# Side-chain replacements in a minibinder against a pentatricopeptide repeat protein

The target was a pentatricopeptide repeat-containing protein from flowering plants (Mesangiospermae), possibly just one domain of it.

Target sequence: MKDKGVRPDIITYNILIGALCREGESRKAVKLLNEMLEMGLSPSHLTYNTLIDGFCGEGNLATALNTRTRMEREGKRANIVTYNVLIKGLCQKGKMEEANGLLNEMLEKGLVPNRITYDVIRDEMVERGFVPDIDGHLYGGV

Starting minibinder, 77 residues: MSFIEEMKVYLKMIDRNIENLKEVIEELEEDDDDDDDDDNEERLEDARYYLEEYEHEKEEVEKLLEKEEKKEKKKKK

Predicted starting complex, target first:
Amino acid sequence: MKDKGVRPDIITYNILIGALCREGESRKAVKLLNEMLEMGLSPSHLTYNTLIDGFCGEGNLATALNTRTRMEREGKRANIVTYNVLIKGLCQKGKMEEANGLLNEMLEKGLVPNRITYDVIRDEMVERGFVPDIDGHLYGGV
Amino acid sequence: MSFIEEMKVYLKMIDRNIENLKEVIEELEEDDDDDDDDDNEERLEDARYYLEEYEHEKEEVEKLLEKEEKKEKKKKK
Repeated sequence: MKDKGVRPDIITYNILIGALCREGESRKAVKLLNEMLEMGLSPSHLTYNTLIDGFCGEGNLATALNTRTRMEREGKRANIVTYNVLIKGLCQKGKMEEANGLLNEMLEKGLVPNRITYDVIRDEMVERGFVPDIDGHLYGGV
Repeated sequence: MSFIEEMKVYLKMIDRNIENLKEVIEELEEDDDDDDDDDNEERLEDARYYLEEYEHEKEEVEKLLEKEEKKEKKKKK
């Protein structure tokens, strides 16, 4: 049986995972995630979004997308925060067609892009000569 | 960076996520006309669920931060 009340180990893991991601040690952060799961602890949406942001910041976009897939397989649906982080990472790497694809997927799942979503896209795409299509289609020279 | 400082950074990240979710909920509540009821209600339930999850984690981190700050003050005495 587990300890009474809230599990401080979950919160501590989340904070440490965030710290490792900010230091560019996202692969070590995944090891902590795996340790959480082996202990029977359930990572939260924040846990997964923190990892995704960490991998995007390190330029590991494929791993970030795989982490979102893992998140959903574990029963944690990707939310607007998840998509904002992924879209930002894709835009920063110039992968505008893939960013538009996530925007379309976001809309199909009923997640409404907000001001932060469009600010991230606008800032990166204007620097690269693209204008994001609000209806979910990237318009331009892909 | 100390663990106390890491908790403060983590709280700022949670607050940004909470702000995003509140914006989504506000927009969905403004579009609460009858033309898309089922889809809008599911989106509202999802957004409210995530908001409650993030607010709960914020409270737990704040409790932990307060406890750790008390330990630091005791060590300085």

The site was mostly helical, running from the target's Ile11, Ile15 and Arg22, past His45 and Leu46, to Ile80, Val81 and the loop carrying Asn114. The binder lay across it with two helices. All structures and binding outcomes here were computational estimates, and none was measured.

## Glu53 to Ala and Leu64 to Phe

In binder helix 2, Glu53 hydrogen-bonded to and rested against the target's His45, while Leu64 grazed the target's Ile11, Thr12 and Ile15. The mutant was predicted to bind far more weakly, leaving the starting design as the running best. It could not be placed reliably on the target, so its contacts offered no explanation.

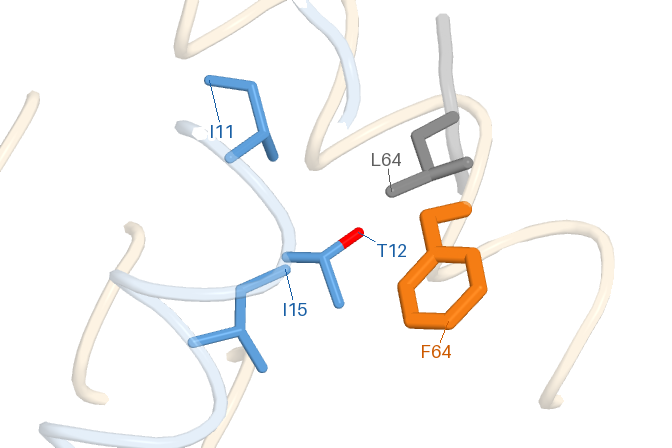
Leu64 to Phe beside target Ile11, Thr12 and Ile15, with the old side chain gray, the new one orange and target residues blue. Dashes in these pictures mark polar contacts in a single prediction; the description keeps to bonds found in a majority of the models.

## Tyr50 to Asn and Val61 to Thr

Also in helix 2, Tyr50 lay against target His45 and Asn79, and Val61 brushed target Ile11 and Ile15. Predicted affinity increased, and both replacements were kept. Asn50 only just reached target Asn79, while Thr61 behaved much like the valine. A smaller residue may have suited the polar surface at position 50, but the contacts did not explain the gain.

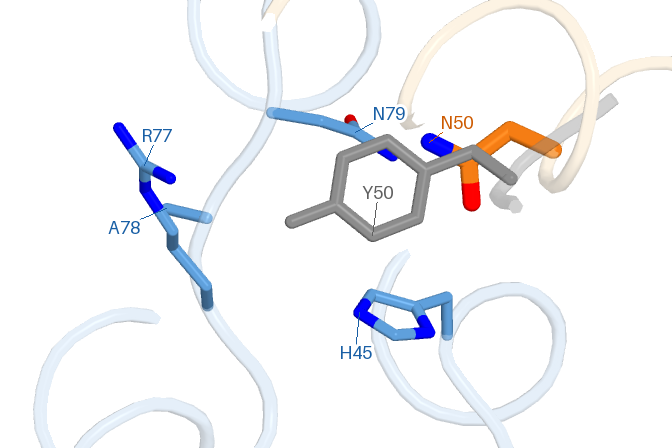
Tyr50 to Asn with target His45, Arg77, Ala78 and Asn79.

## Val24 to Ser

Val24, in binder helix 1, sat against target Ile80 and Asn114. The serine mutant was predicted to bind more tightly and became the running best. Ser24 made only light contact, but binder Asn20 gained packing on target Ile80 and a backbone hydrogen bond to target Asn114. Removing bulk perhaps let the helix settle closer.

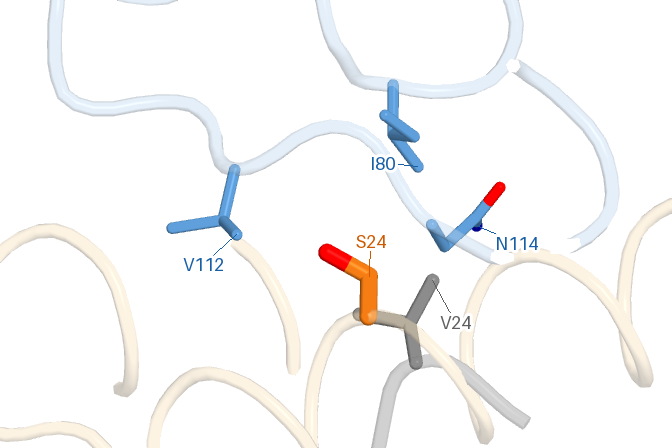
Val24 to Ser with target Ile80, Val112 and Asn114.

## Val9 to Tyr and Arg43 to Lys

Val9 in helix 1 touched target Arg22. Arg43 in helix 2 lay on target Gly110 and hydrogen-bonded to the backbone of neighboring Lys109. Predicted affinity hardly moved, and neither replacement was kept. Both new residues retained the packing, while the hydrogen bond disappeared, suggesting that it contributed little.

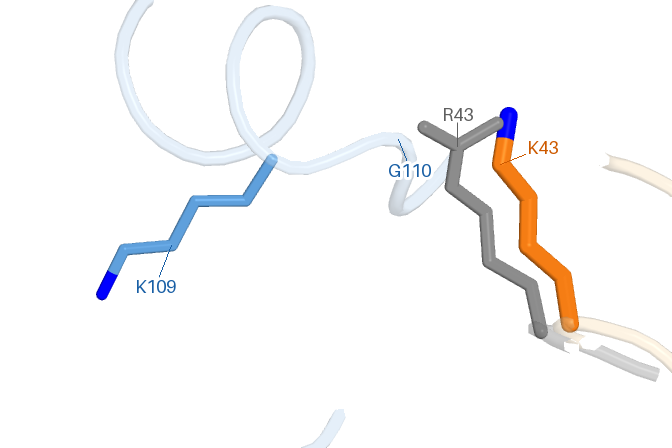
Arg43 to Lys with target Lys109 and Gly110.

## Asn20 to Thr and Leu21 to Phe

In helix 1, Asn20 contacted target Ile80, Val81 and Ile116 and hydrogen-bonded to target Asn84 and Asn114. Leu21 touched target Val81. This pair was predicted to be helpful and was carried forward.

Thr20 gave up the side-chain hydrogen bonds but kept the backbone bond to target Asn114, and Phe21 spread over target Asn79, Ile80 and Val81. Binder Glu23 and Glu27 also engaged target Arg115. Better coverage of the hydrophobic patch plausibly outweighed the lost polar bonds, though neither replacement was tested alone.

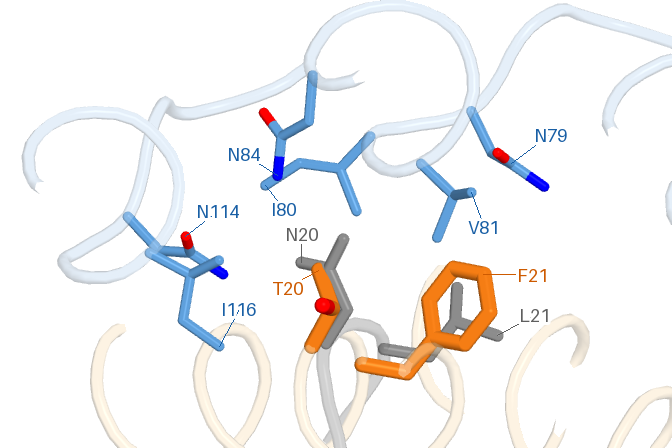
Asn20 to Thr and Leu21 to Phe with target Asn79, Ile80, Val81 and Asn114.

## Phe3 to Leu and Leu28 to Ala

Phe3, early in helix 1, covered target Thr12, Ile15 and Leu16, whereas Leu28 had no lasting contact. The mutant was predicted to bind about equally well, so the running best stood. Leu3 merely grazed target Ile15, but binder Leu64 now met target Ile11, which may have compensated.

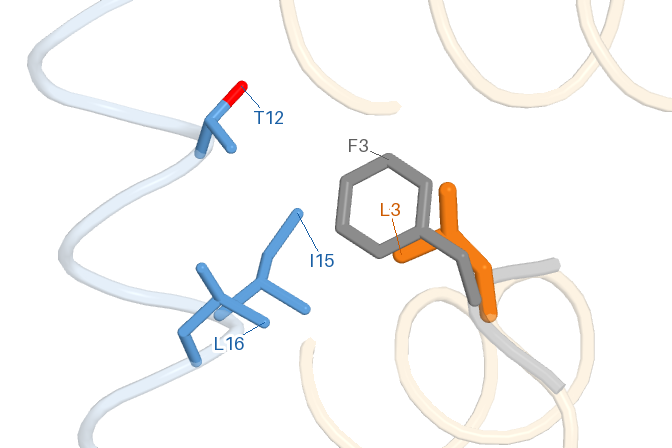
Phe3 to Leu with target Thr12, Ile15 and Leu16.

## Asn50 to Gly and Glu57 to Arg

In helix 2, Asn50 by now hydrogen-bonded to target Asn79. Glu57 lay against target Ile11 and Leu46 and hydrogen-bonded to target Asn14. Predicted affinity decreased sharply, and the mutant was discarded.

Gly50 lost contact, and Arg57 kept the packing without the hydrogen bond. An arginine side chain cannot stand in for a carboxylate as an acceptor, and glycine tends to destabilize helices, so either could have been responsible.

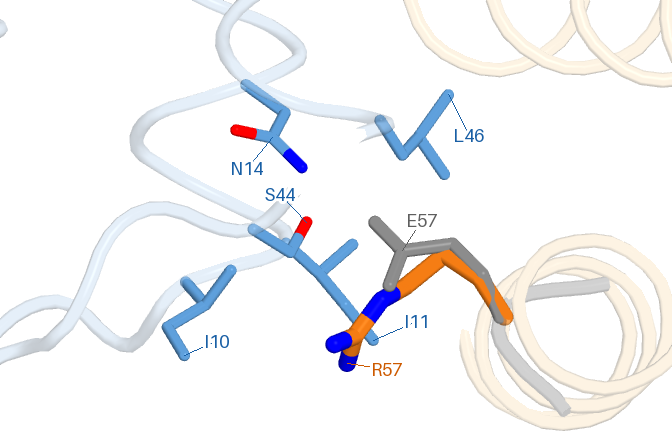
Glu57 to Arg with target Ile11, Asn14, Ser44 and Leu46.

## Glu53 to Trp and Glu57 to Leu

These binder glutamates hydrogen-bonded to target His45 and Asn14, respectively, and both touched target Leu46. The mutant was expected to be a weaker binder and was not kept. Trp53 lay instead on target Gly5 and Ser44, and Leu57 on target Val6 and Ile11. Binder Tyr54 also lost its bond to target Asn49. Apparently, new hydrophobic packing did not repay the lost hydrogen bonds here.

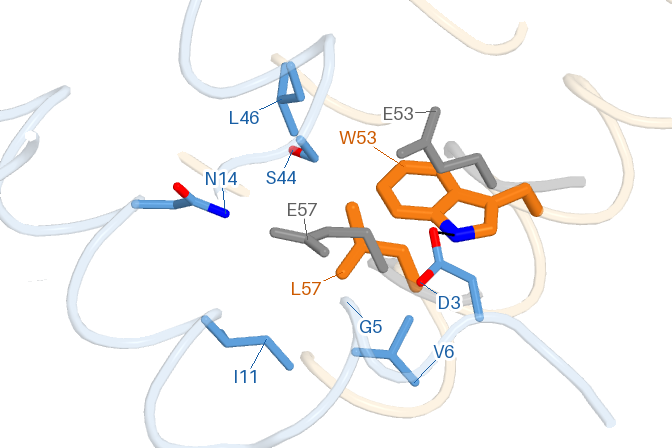
Glu53 to Trp and Glu57 to Leu with target Gly5, Val6, Ile11, Asn14, Ser44 and Leu46.

## Met7 to Ala and Val9 to Gly

In helix 1, Met7 rested on target Ile15 and Val9 on target Arg22. Trimming both was predicted to be harmless but no improvement, so the running best remained. Ala7 scarcely reached its partner and Gly9 had none, suggesting that neither original side chain was essential.

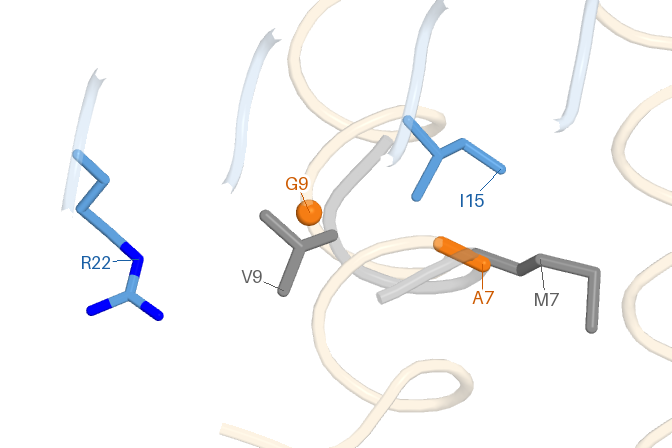
Met7 to Ala and Val9 to Gly with target Ile15 and Arg22.

## Glu6 to Ala and Val9 to Gly

Glu6 in helix 1 touched target Ala19 and formed a salt bridge with target Arg22, close to the like-charged target Glu23. Val9 leaned on the same arginine. The mutant was predicted to bind better and became the running best.

Ala6 hydrogen-bonded through its backbone to target Arg22, Gly9 made little contact, and binder Met1 settled on target Ala19 and Glu23. Since Gly9 had brought no gain alongside Ala7, relief of charge repulsion at position 6 was a plausible reason, although that replacement was never isolated.

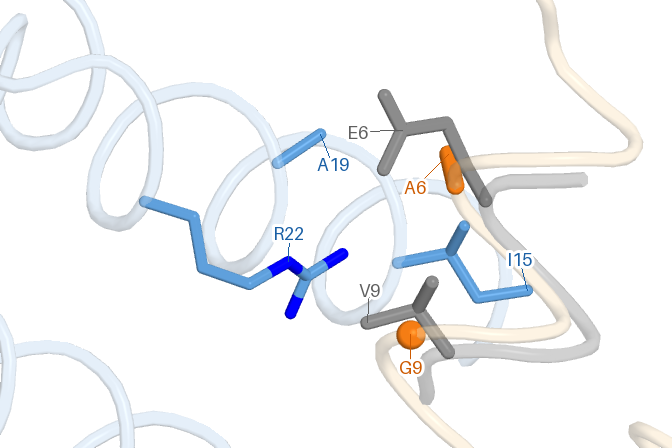
Glu6 to Ala and Val9 to Gly with target Ile15, Ala19 and Arg22.

## Tyr10 to Gln

Tyr10 in helix 1 lay over target Asn14 and Ile15. Predicted affinity was essentially unchanged, and tyrosine stayed. Gln10 still touched target Ile15 and hydrogen-bonded to the backbone of target Asn14, perhaps an even trade for the ring.

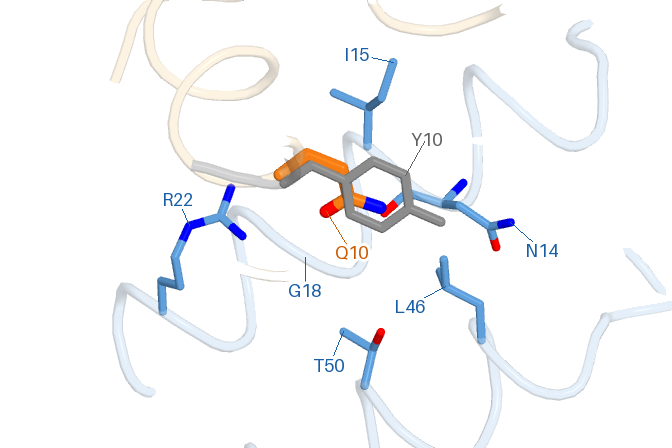
Tyr10 to Gln with target Asn14, Ile15, Gly18 and Arg22.

## Ala6 to Met and Glu57 to Ala

Ala6 had its backbone bond to target Arg22, while Glu57 engaged target Ile11, Asn14 and Leu46. The combination was predicted to be harmful and was dropped. Met6 reached target Leu16 and Ala19, but Ala57 retained only a glancing contact with target Leu46. Losing the glutamate's packing and hydrogen bond seemed the likelier cause.

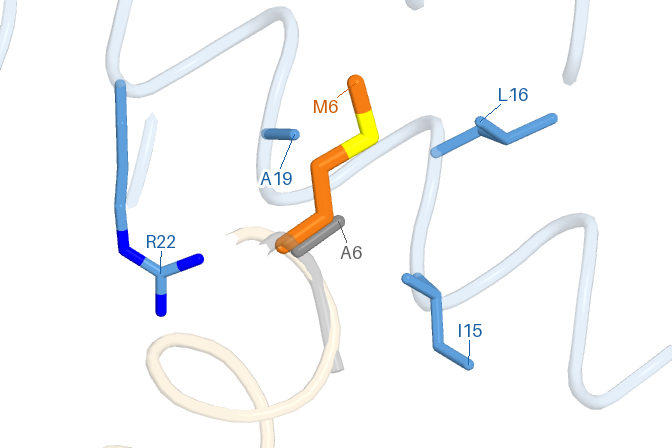
Ala6 to Met with target Ile15, Leu16, Ala19 and Arg22.

## Tyr10 to Gln and Met13 to Phe

Tyr10 covered target Asn14 and Ile15, and Met13, a turn along helix 1, skimmed target Thr50. The mutant was expected to be a comparable binder and was not adopted. Gln10 hydrogen-bonded to target Thr50, and Phe13 nestled among target Leu46, Asn49, Thr50 and Asp53. Binder Phe3 and Glu53 lost contacts, possibly cancelling the benefit.

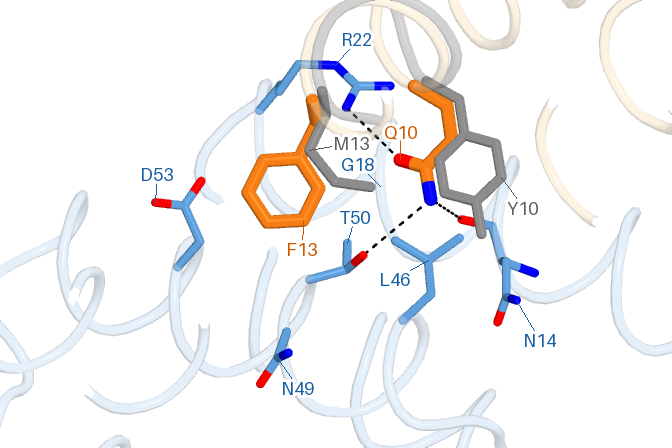
Tyr10 to Gln and Met13 to Phe with target Asn14, Leu46, Asn49, Thr50 and Asp53.

## Met1 to Ser and Ala6 to Met

Met1, at the binder's N-terminus, touched target Ala19 and Glu23, and Ala6 bonded to target Arg22. Predicted affinity held steady, as did the running best. Ser1 lost contact, while Met6 covered target Ala19 and kept the backbone bond. Tolerance of Met6 here further implicated Glu57 to Ala in the earlier loss.

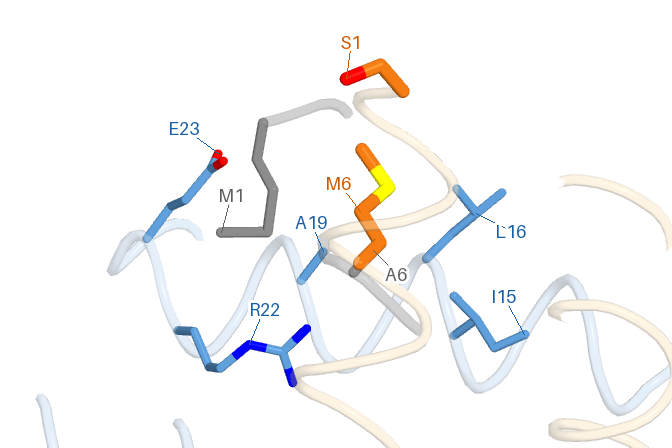
Met1 to Ser and Ala6 to Met with target Ala19, Arg22 and Glu23.

## Met1 to Lys and Tyr54 to Met

Met1 lay on target Ala19 and Glu23. Tyr54 in helix 2 pressed against target Leu46 and hydrogen-bonded to target Asn49. This mutant was predicted to bind far worse and was set aside.

Lys1 found no stable partner, Met54 kept only the packing, and binder Asn50 and Glu53 lost contacts with target Asn79 and His45, respectively. Because losing Met1 had been tolerated alongside Met6, the tyrosine was the stronger suspect. Its rigid ring and hydroxyl may have positioned this stretch of helix.

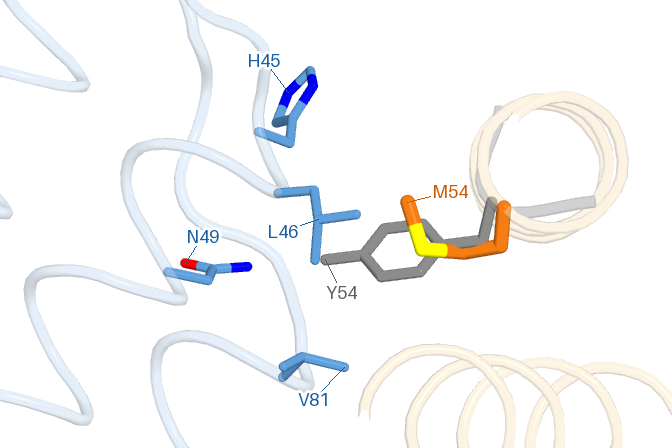
Tyr54 to Met with target His45, Leu46, Asn49 and Val81.

## Ala6 to Asp and Glu53 to Asn

Ala6 bonded to target Arg22, while Glu53 hydrogen-bonded to both the side chain and backbone of target His45 and touched target Leu46. A large decrease in predicted affinity followed, and neither replacement was kept.

Asp6 retained the backbone bond but returned negative charge near target Glu23, and binder Met1 lost its packing. The shorter, neutral Asn53 no longer reached target His45. Both repulsion and the missing bonds could have contributed.

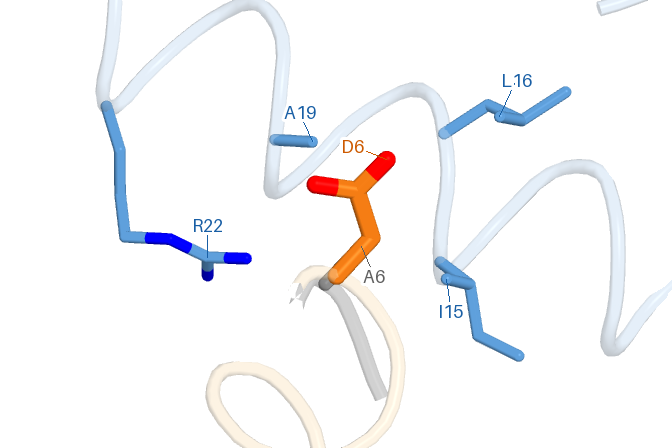
Ala6 to Asp with target Ile15, Leu16, Ala19 and Arg22.

## The overall best design

The best design carried Glu6 to Ala, Val9 to Gly, Asn20 to Thr, Leu21 to Phe, Val24 to Ser, Tyr50 to Asn and Val61 to Thr. It was predicted to bind far more tightly than the start, with a confidently modelled interface.

Final sequence: MSFIEAMKGYLKMIDRNIETFKESIEELEEDDDDDDDDDNEERLEDARYNLEEYEHEKEETEKLLEKEEKKEKKKKK

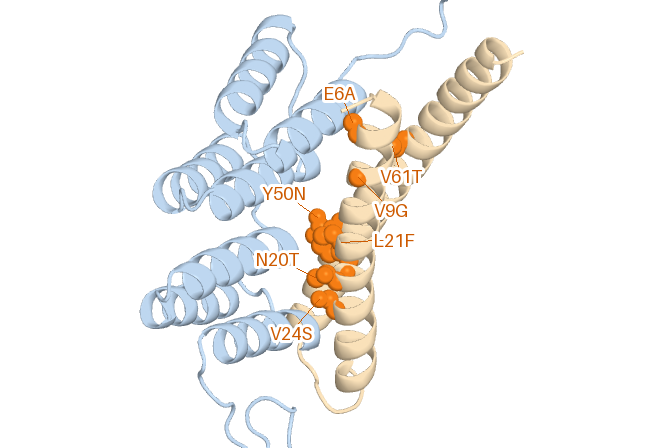
The final complex, with the target pale blue, the binder pale orange and side chains that differ from the start as orange spheres.

## What this target wants from a binder

On binder helix 2, the predictions favored side chains that both pack and hydrogen-bond. Glu53, Tyr54 and Glu57 surrounded target Leu46 and bonded to target His45, Asn49 and Asn14, respectively. Every mutant altering one of them was predicted to bind worse, although each carried a second replacement.

On helix 1, they favored Thr20 with an aromatic Phe21 over target Ile80 and Val81, a small Ser24 beside target Asn114, and an uncharged residue at position 6. Binder positions 3, 7, 9, 10, 13, 28 and 43 tolerated the replacements tried.

The predictions argued against an acidic side chain near target Glu23, against shortening the binder's central glutamates, and against trading their hydrogen bonds, or that of Tyr54, for packing alone.